Client: The target is a LAGLIDADG homing endonuclease domain-containing protein from the TACK group: MGTYRLDLLYKWSSGRGFIVTPRSKIKWGENYIGDMNKVQENESYLLVNLLYNMDERGKVTNTGFSINTNSRDREMLEEVKKVIKTCWIEYPDTPESLNFRIASVLSGFTGINEWKFLEP

The starting design is a 90-residue minibinder: KIVKELNDGVHMFTSTEVHIDYIKMLMYQLTGADAEVKLLKSIRRGNDEFLIYEVRTNDKGKESFYIAVTPVEHEDDGTFEVKNLKLIEL

Backbone model:
């Protein structure tokens, strides 16, 4: 197997939130580089680079993450960090579960209750 | 000279193997070239650690060399949070 990169990219403005990462890419074994061209200057965003190694048997052996955002909400960033540390570093869960948990944190801090995948 | 410094955001890794992969990703974003990255040295002081990487890129025959200096906070289980990364062109 090899090294994988999965970017989870969220954007929001004016009470509307979107998951920029395609739903089909949010799973083990898929690579996706976050497309910042889909984030306008007036939009807030959170970009999570998820990195992991997977052996030939499909087992995840190493993980890492990076978080970048233009939001000034430090409490939100700290809570996102805690979720990823727990669910990606300490006890790796699925990318689908992690996406859901991050969106839930964003809902709590932004007041946006529904995060939709961008439509074609 | 310092080409790039990363001191924002959150960066955490379970091993230097995956940290190397992150540095390769960063170099591709900065230069458009694939990079060879190798851990040269680590210096530990309690839970603090400095990881020093050699970085080599070759862009259409133009070879460039860098040192990545990364102060990190080392956890007991070997995972670490990166406090900063300075990329220094040689």
């Amino acid at each position: 197997m090899g090294t994988y990169r999965l970017d989870l990219l969220y954007k929001w403005s004016s009470g509307r939130g979107f998951i920029v990462t395609p739903r089909s890419k949010i799973k083990w074994g898929e690579n996706y580089i976050g497309d910042m061209n889909k984030v306008q200057e007036n939009e807030s965003y959170l970009l999570v680079n998820l990195l992991y190694n997977m052996d030939e048997r499909g087992k995840v052996t190493n993980t890492g993450f990076s978080i970048n955002t233009n939001s000034r909400d430090r409490e939100m960033l700290e809570e996102v960090k805690k979720v990823i540390k727990t669910c990606w570093i300490e006890y790796p869960d699925t990318p689908e579960s992690l996406n859901f948990r991050i969106a839930s944190v964003l809902s709590g801090f932004t007041g946006i209750n529904e995060w939709k995948f961008l439509e074609p | 000279k310092i080409v790039k410094e990363l001191n924002d955001g959150v960066h955490m890794f379970t091993s230097t193997e995956v940290h190397i992969d992150y540095i390769k990703m960063l170099m591709y974003q900065l230069t458009g070239a694939d990079a060879e990255v190798k851990l040269l040295k680590s210096i530990r002081r309690g839970n603090d650690e400095f990881l020093i990487y050699e970085v080599r890129t070759n862009d259409k025959g133009k070879e460039s060399f860098y040192i990545a200096v990364t102060p990190v906070e080392h956890e007991d289980d070997g995972t670490f949070e990166v406090k900063n990364l300075k990329l220094i062109e040689l």

How does it sit?

Consultant: The binder's second strand pairs with a target strand, its Val10, Met12 and adjoining Thr14 making backbone hydrogen bonds to the target's Ile67, Phe65 and Thr63. Its first helix lays Val18, Tyr22 and Met25 across the target's sheet. All structures and binding effects here are computed estimates that await experimental confirmation.

Client: In the first trial, should glutamine in place of both Val10 and Val18 in the binder be avoided?

Consultant: Yes, predicted binding drops sharply. Binder Val10 sits among the target's Phe65, Ile67, Leu77 and Lys81, and Val18 against target Leu51, Asn62 and Thr63. The variant has no reliable placement, suggesting that at least one site resists a polar amide.

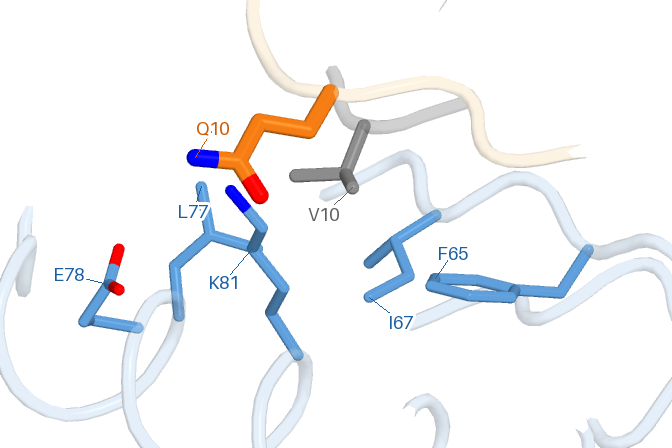
Glutamine in place of binder Val10 is overlaid on the earlier pose near target Phe65, Ile67 and Leu77, with the old side chain gray, the new orange and target residues blue. The close-ups each come from a single predicted structure, whose polar contacts are dashed; the discussion ignores those that don't recur across predictions.

Client: With tyrosine in place of both Gly9 and Met25, does binding go down?

Consultant: Yes, it is predicted to fall. The binder's loop residue Tyr9 reaches target Asn68, while Tyr25 hydrogen-bonds to target Arg5 but loses methionine's contact with Asn49. Binder Tyr22 also leaves target Ser66, so the lost packing may outweigh the gains.

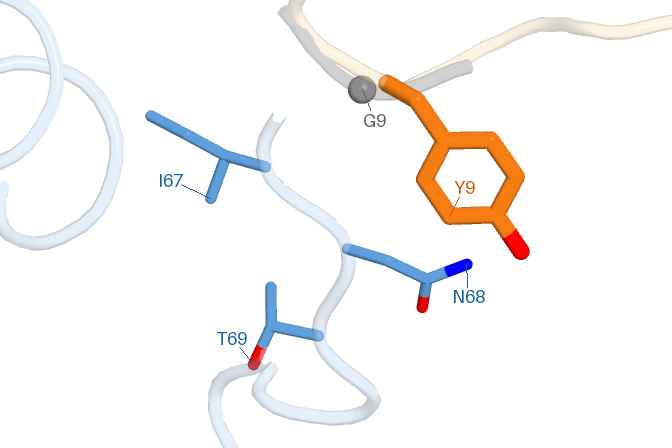
Tyrosine in place of binder Gly9 appears beside target Ile67 and Asn68.

Client: Characterise the effect of isoleucine in place of Gly9 with threonine in place of His11.

Consultant: Neutral: modelled binding is about the same. Binder Ile9 only grazes the target strand, and Thr11 rests on target Ser66 without histidine's hydrogen bond, which therefore looks dispensable. The starting design remains the parent sequence.

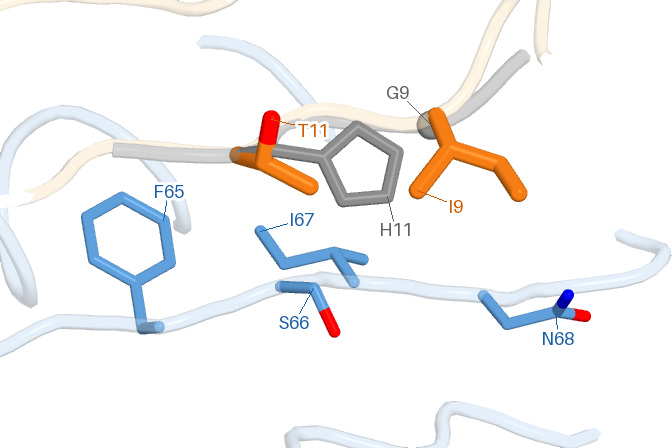
Isoleucine and threonine in place of binder Gly9 and His11 appear along target Phe65 to Asn68.

Client: Should isoleucine in place of Val18 be avoided?

Consultant: No, it boosts predicted binding and enters the parent sequence. This helix residue keeps the target's Leu51, Asn62 and Thr63 and now reaches Tyr52 too. The extra carbon probably fills spare room while preserving valine's branching near the backbone.

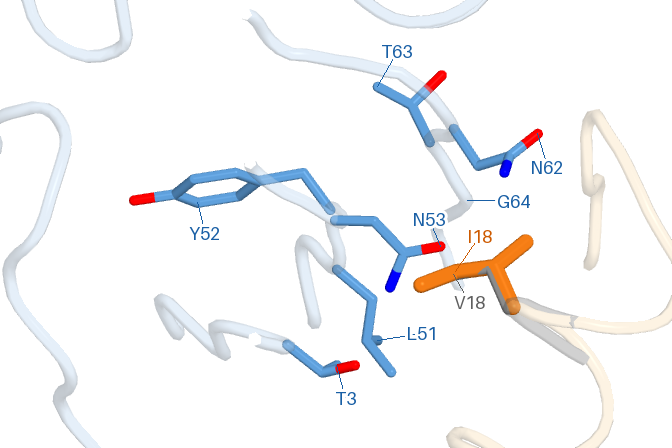
Isoleucine in place of binder Val18 appears with target Leu51, Tyr52, Asn62 and Thr63.

Client: Does binding fall with glutamate in place of Phe13?

Consultant: Yes, steeply in the prediction, and no dependable pose emerges. The binder's Phe13 covers target Gly64. Glycine leaves the strand's surface open, which plausibly suits a flat ring far better than a carboxylate.

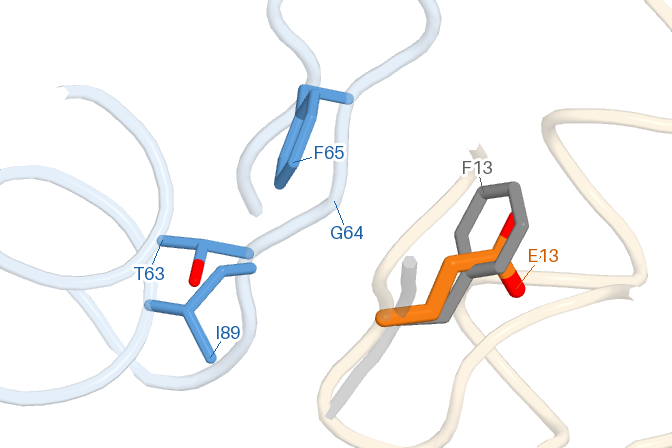
Glutamate in place of binder Phe13 is overlaid on the earlier pose near target Gly64 and Phe65.

Client: What is the effect of tyrosine in place of Glu81 with arginine in place of Lys83?

Consultant: Unfavourable: computed binding suffers. On the binder's sixth strand, Glu81 forms a salt bridge with target Lys81, which tyrosine merely brushes. Binder Arg83 avoids the old lysine's closeness to that positive charge, but apparently this cannot repay the lost bridge.

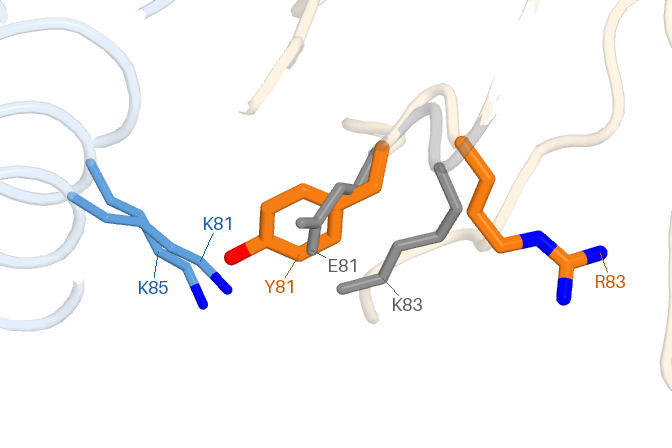
Tyrosine and arginine in place of binder Glu81 and Lys83 appear with target Lys81 and Lys85.

Client: Should glutamate in place of Phe13 with aspartate in place of Glu17 be avoided?

Consultant: Yes, expected binding drops. Binder Glu13 hardly meets target Gly64, and the shorter Asp17 loses the helix's hydrogen bond to target Asn62. The binder shifts, shedding contacts along its second strand. The penalty is milder than with Glu13 alone, for unclear reasons.

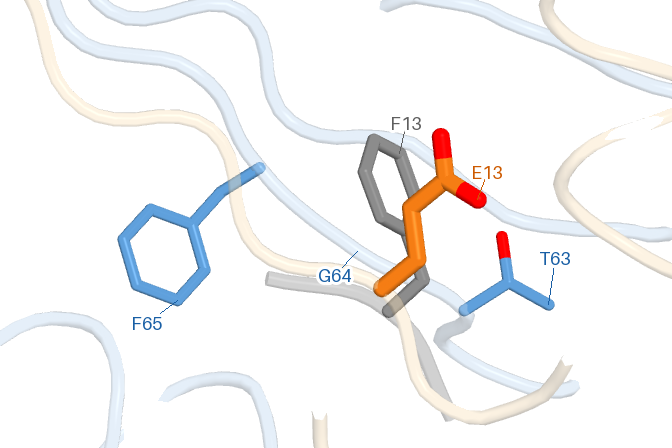
Glutamate in place of binder Phe13 appears beside target Thr63, Gly64 and Phe65.

Client: With tryptophan in place of Met25 and asparagine in place of Pro71, does binding go down?

Consultant: No, it is predicted to rise, and both substitutions join the parent sequence. Binder Trp25 leans on target Arg5 as methionine does, and position 71, on the fifth strand, has no lasting target contact either way. Binder Asp77 gains a salt bridge with target Lys85, but that also appears in losing variants, so the contacts leave this gain unexplained.

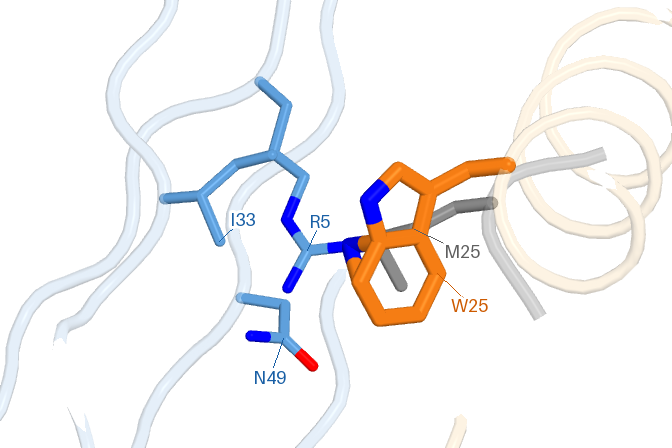
Tryptophan in place of binder Met25 appears with target Arg5, Ile33 and Asn49.

Client: Characterise histidine in place of Ile18 with glutamine in place of Asp77.

Consultant: Strongly unfavourable: predicted binding suffers, with no trustworthy pose. Histidine puts a polar ring where binder Ile18 fits against the target's sheet, and glutamine removes the loop charge that pairs with target Lys85. Either could be responsible.

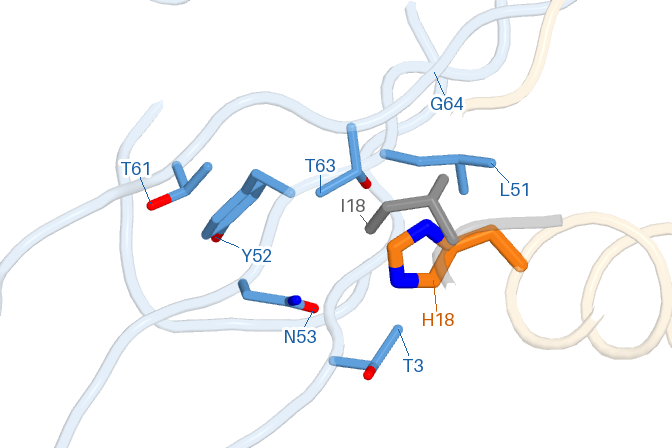
Histidine in place of binder Ile18 appears with target Leu51, Tyr52 and Thr63.

Client: Should isoleucine in place of Val10 with valine in place of Met12 be avoided?

Consultant: No, modelled binding improves, and both are carried forward. Binder Ile10 keeps target Ile67, Leu77 and Lys81 but leaves Phe65, while Val12 holds target Phe65 and releases Lys85. The backbone bonds persist. Added contact cannot explain this, though valine's preference for strands may steady the pairing.

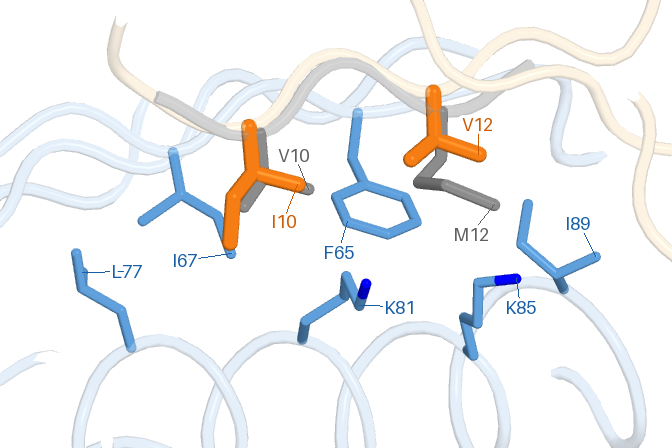
Isoleucine and valine in place of binder Val10 and Met12 appear with target Phe65, Ile67, Leu77 and Lys85.

Client: Does binding decline with phenylalanine in place of Ile10 and alanine in place of Glu81?

Consultant: Yes, the predicted decline is large. Binder Phe10 touches the same residues as isoleucine, but Ala81 forfeits the salt bridge to target Lys81. That echoes the earlier loss of this bridge, although the bulky ring may also fit poorly.

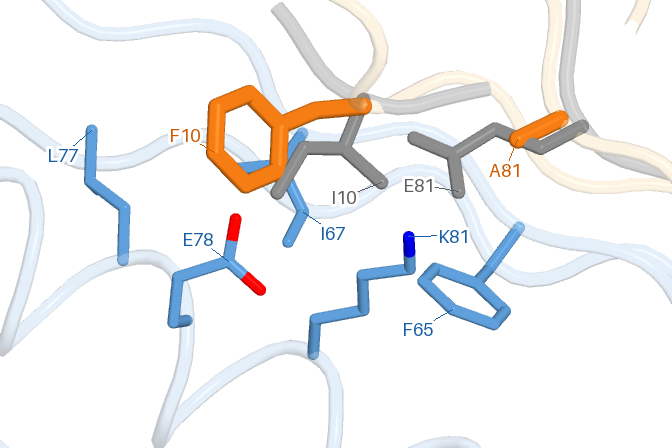
Phenylalanine and alanine in place of binder Ile10 and Glu81 appear with target Ile67, Leu77 and Lys81.

Client: Describe the effect of phenylalanine in place of His11 with glutamate in place of Asp77.

Consultant: Unfavourable: computed binding weakens. Binder Phe11 adds packing against target Leu51 and Phe65 but cannot hydrogen-bond to Ser66. Binder Glu77, despite keeping the charge, loses the bridge to target Lys85. Since Thr11 does without that hydrogen bond, the lost bridge or the ring's bulk seems likelier to blame.

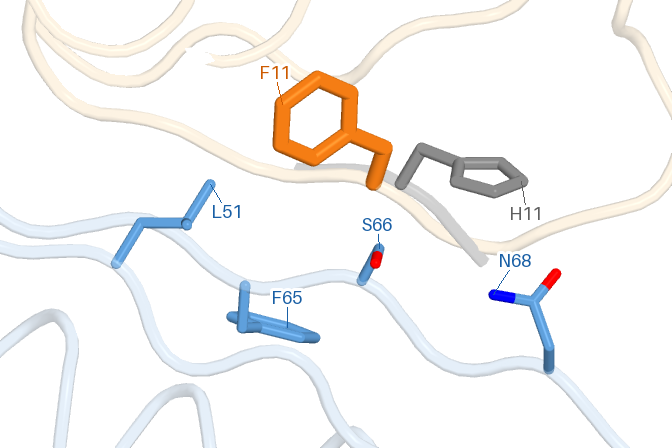
Phenylalanine in place of binder His11 appears with target Leu51, Phe65 and Ser66.

Client: Should leucine in place of Ile18 with asparagine in place of Asp21 be avoided?

Consultant: Yes, predicted binding drops heavily, and the contacts do not show why. On the binder's helix, Leu18 meets target Leu51, Tyr52, Asn62 and Thr63, and Asn21 retains the hydrogen bond to target Thr3. Altered branching or the missing charge might matter.

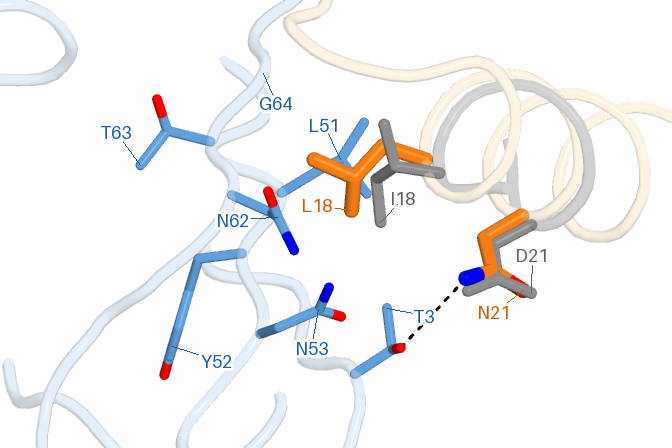
Leucine and asparagine in place of binder Ile18 and Asp21 appear with target Thr3, Leu51 and Thr63.

Client: With asparagine in place of Thr14 and methionine in place of Trp25, does binding go down?

Consultant: No, it is expected to go up, and the parent sequence takes both. In the binder's loop, Asn14 preserves threonine's bonds to the backbone of target Thr63, adds hydrogen bonding to its side chain and rests against target Asn62. Flexible Met25 extends beyond target Arg5 to Asn49 and Leu51. Either substitution could supply the gain.

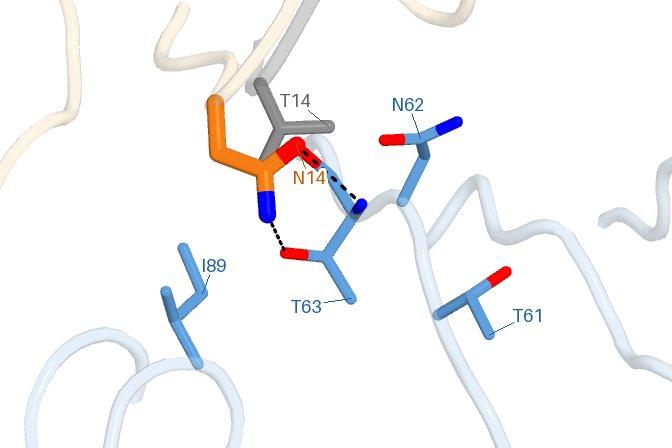
Asparagine in place of binder Thr14 appears with target Asn62 and Thr63.

Client: Characterise valine in place of both Ile10 and Ile18.

Consultant: Unfavourable: modelled binding suffers. Binder Val10 keeps the same partners, whereas Val18 loses target Tyr52 and Asn62. This agrees with the earlier trial isolating isoleucine's advantage at position 18.

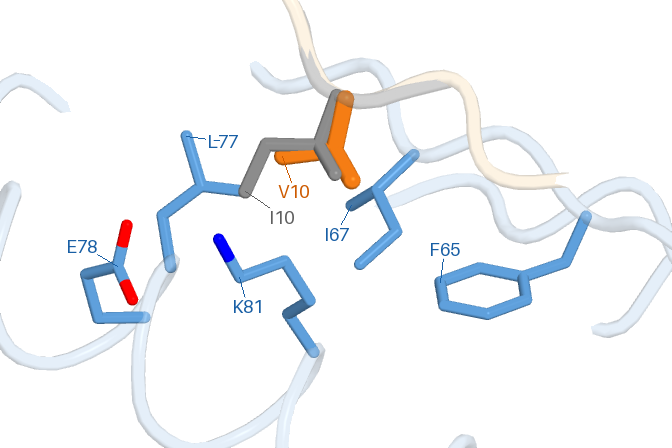
Valine in place of binder Ile10 appears with target Ile67, Leu77 and Lys81.

Client: Should glycine in place of Lys1 with arginine in place of His11 be avoided?

Consultant: Not necessarily; the pair is predicted to be neutral, and the parent sequence stays. The binder's first residue makes no stable target contact in either form, and Arg11 lies against target Ser66 much as histidine does.

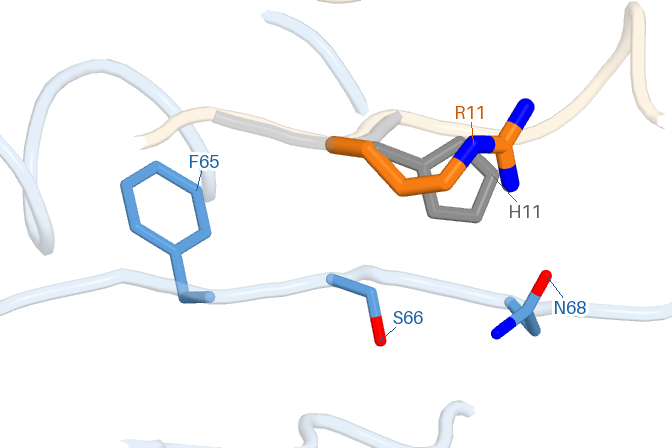
Arginine in place of binder His11 appears with target Phe65, Ser66 and Asn68.

Client: Does binding fall with glutamate in place of both Ile18 and Met25?

Consultant: Yes, predicted binding falls sharply, leaving no convincing pose. Both helix residues normally cover the target's sheet around Leu51. Burying charge there is probably costly, even with target Arg5 near binder position 25.

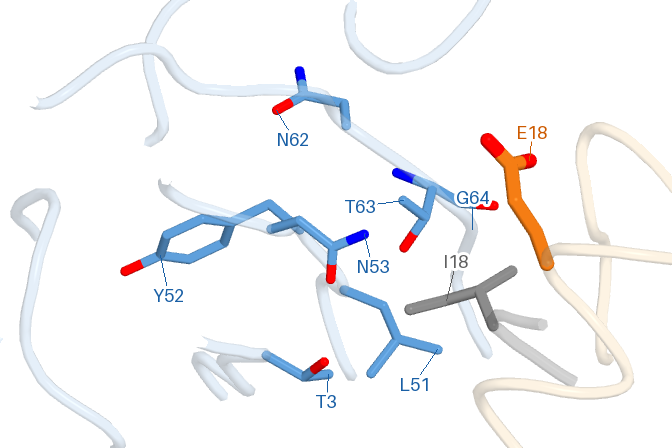
Glutamate in place of binder Ile18 appears with target Leu51, Tyr52 and Gly64.

Client: Which design comes out best overall?

Consultant: This one, predicted to bind far better than the start: KIVKELNDGIHVFNSTEIHIDYIKMLMYQLTGADAEVKLLKSIRRGNDEFLIYEVRTNDKGKESFYIAVTNVEHEDDGTFEVKNLKLIEL

It carries Ile10, Val12, Asn14, Ile18 and Asn71, and its interface is modelled with confidence.

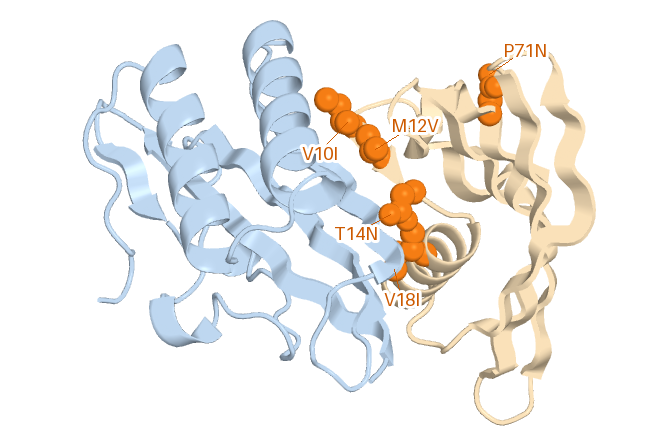
The final complex shows the target in pale blue and the binder in pale orange, with side chains that differ from the start as orange spheres.

Client: What does this target want from a binder?

Consultant: The predictions favour a strand paired along target Thr63 to Ile67, with compact, branched hydrophobic residues at binder positions 10 and 12, phenylalanine at 13 and a hydrogen-bonding asparagine at 14. On the binder's helix they favour isoleucine at 18, the only gain traced to a single substitution, alongside Asp21 and methionine or tryptophan at 25. Binder Asp77 and Glu81 complement target Lys85 and Lys81, while binder position 11 appears to tolerate other polar residues.

They disfavour polar or charged residues at binder position 18, glutamate at 13 and disruption of either salt bridge, though most of that evidence comes from paired substitutions.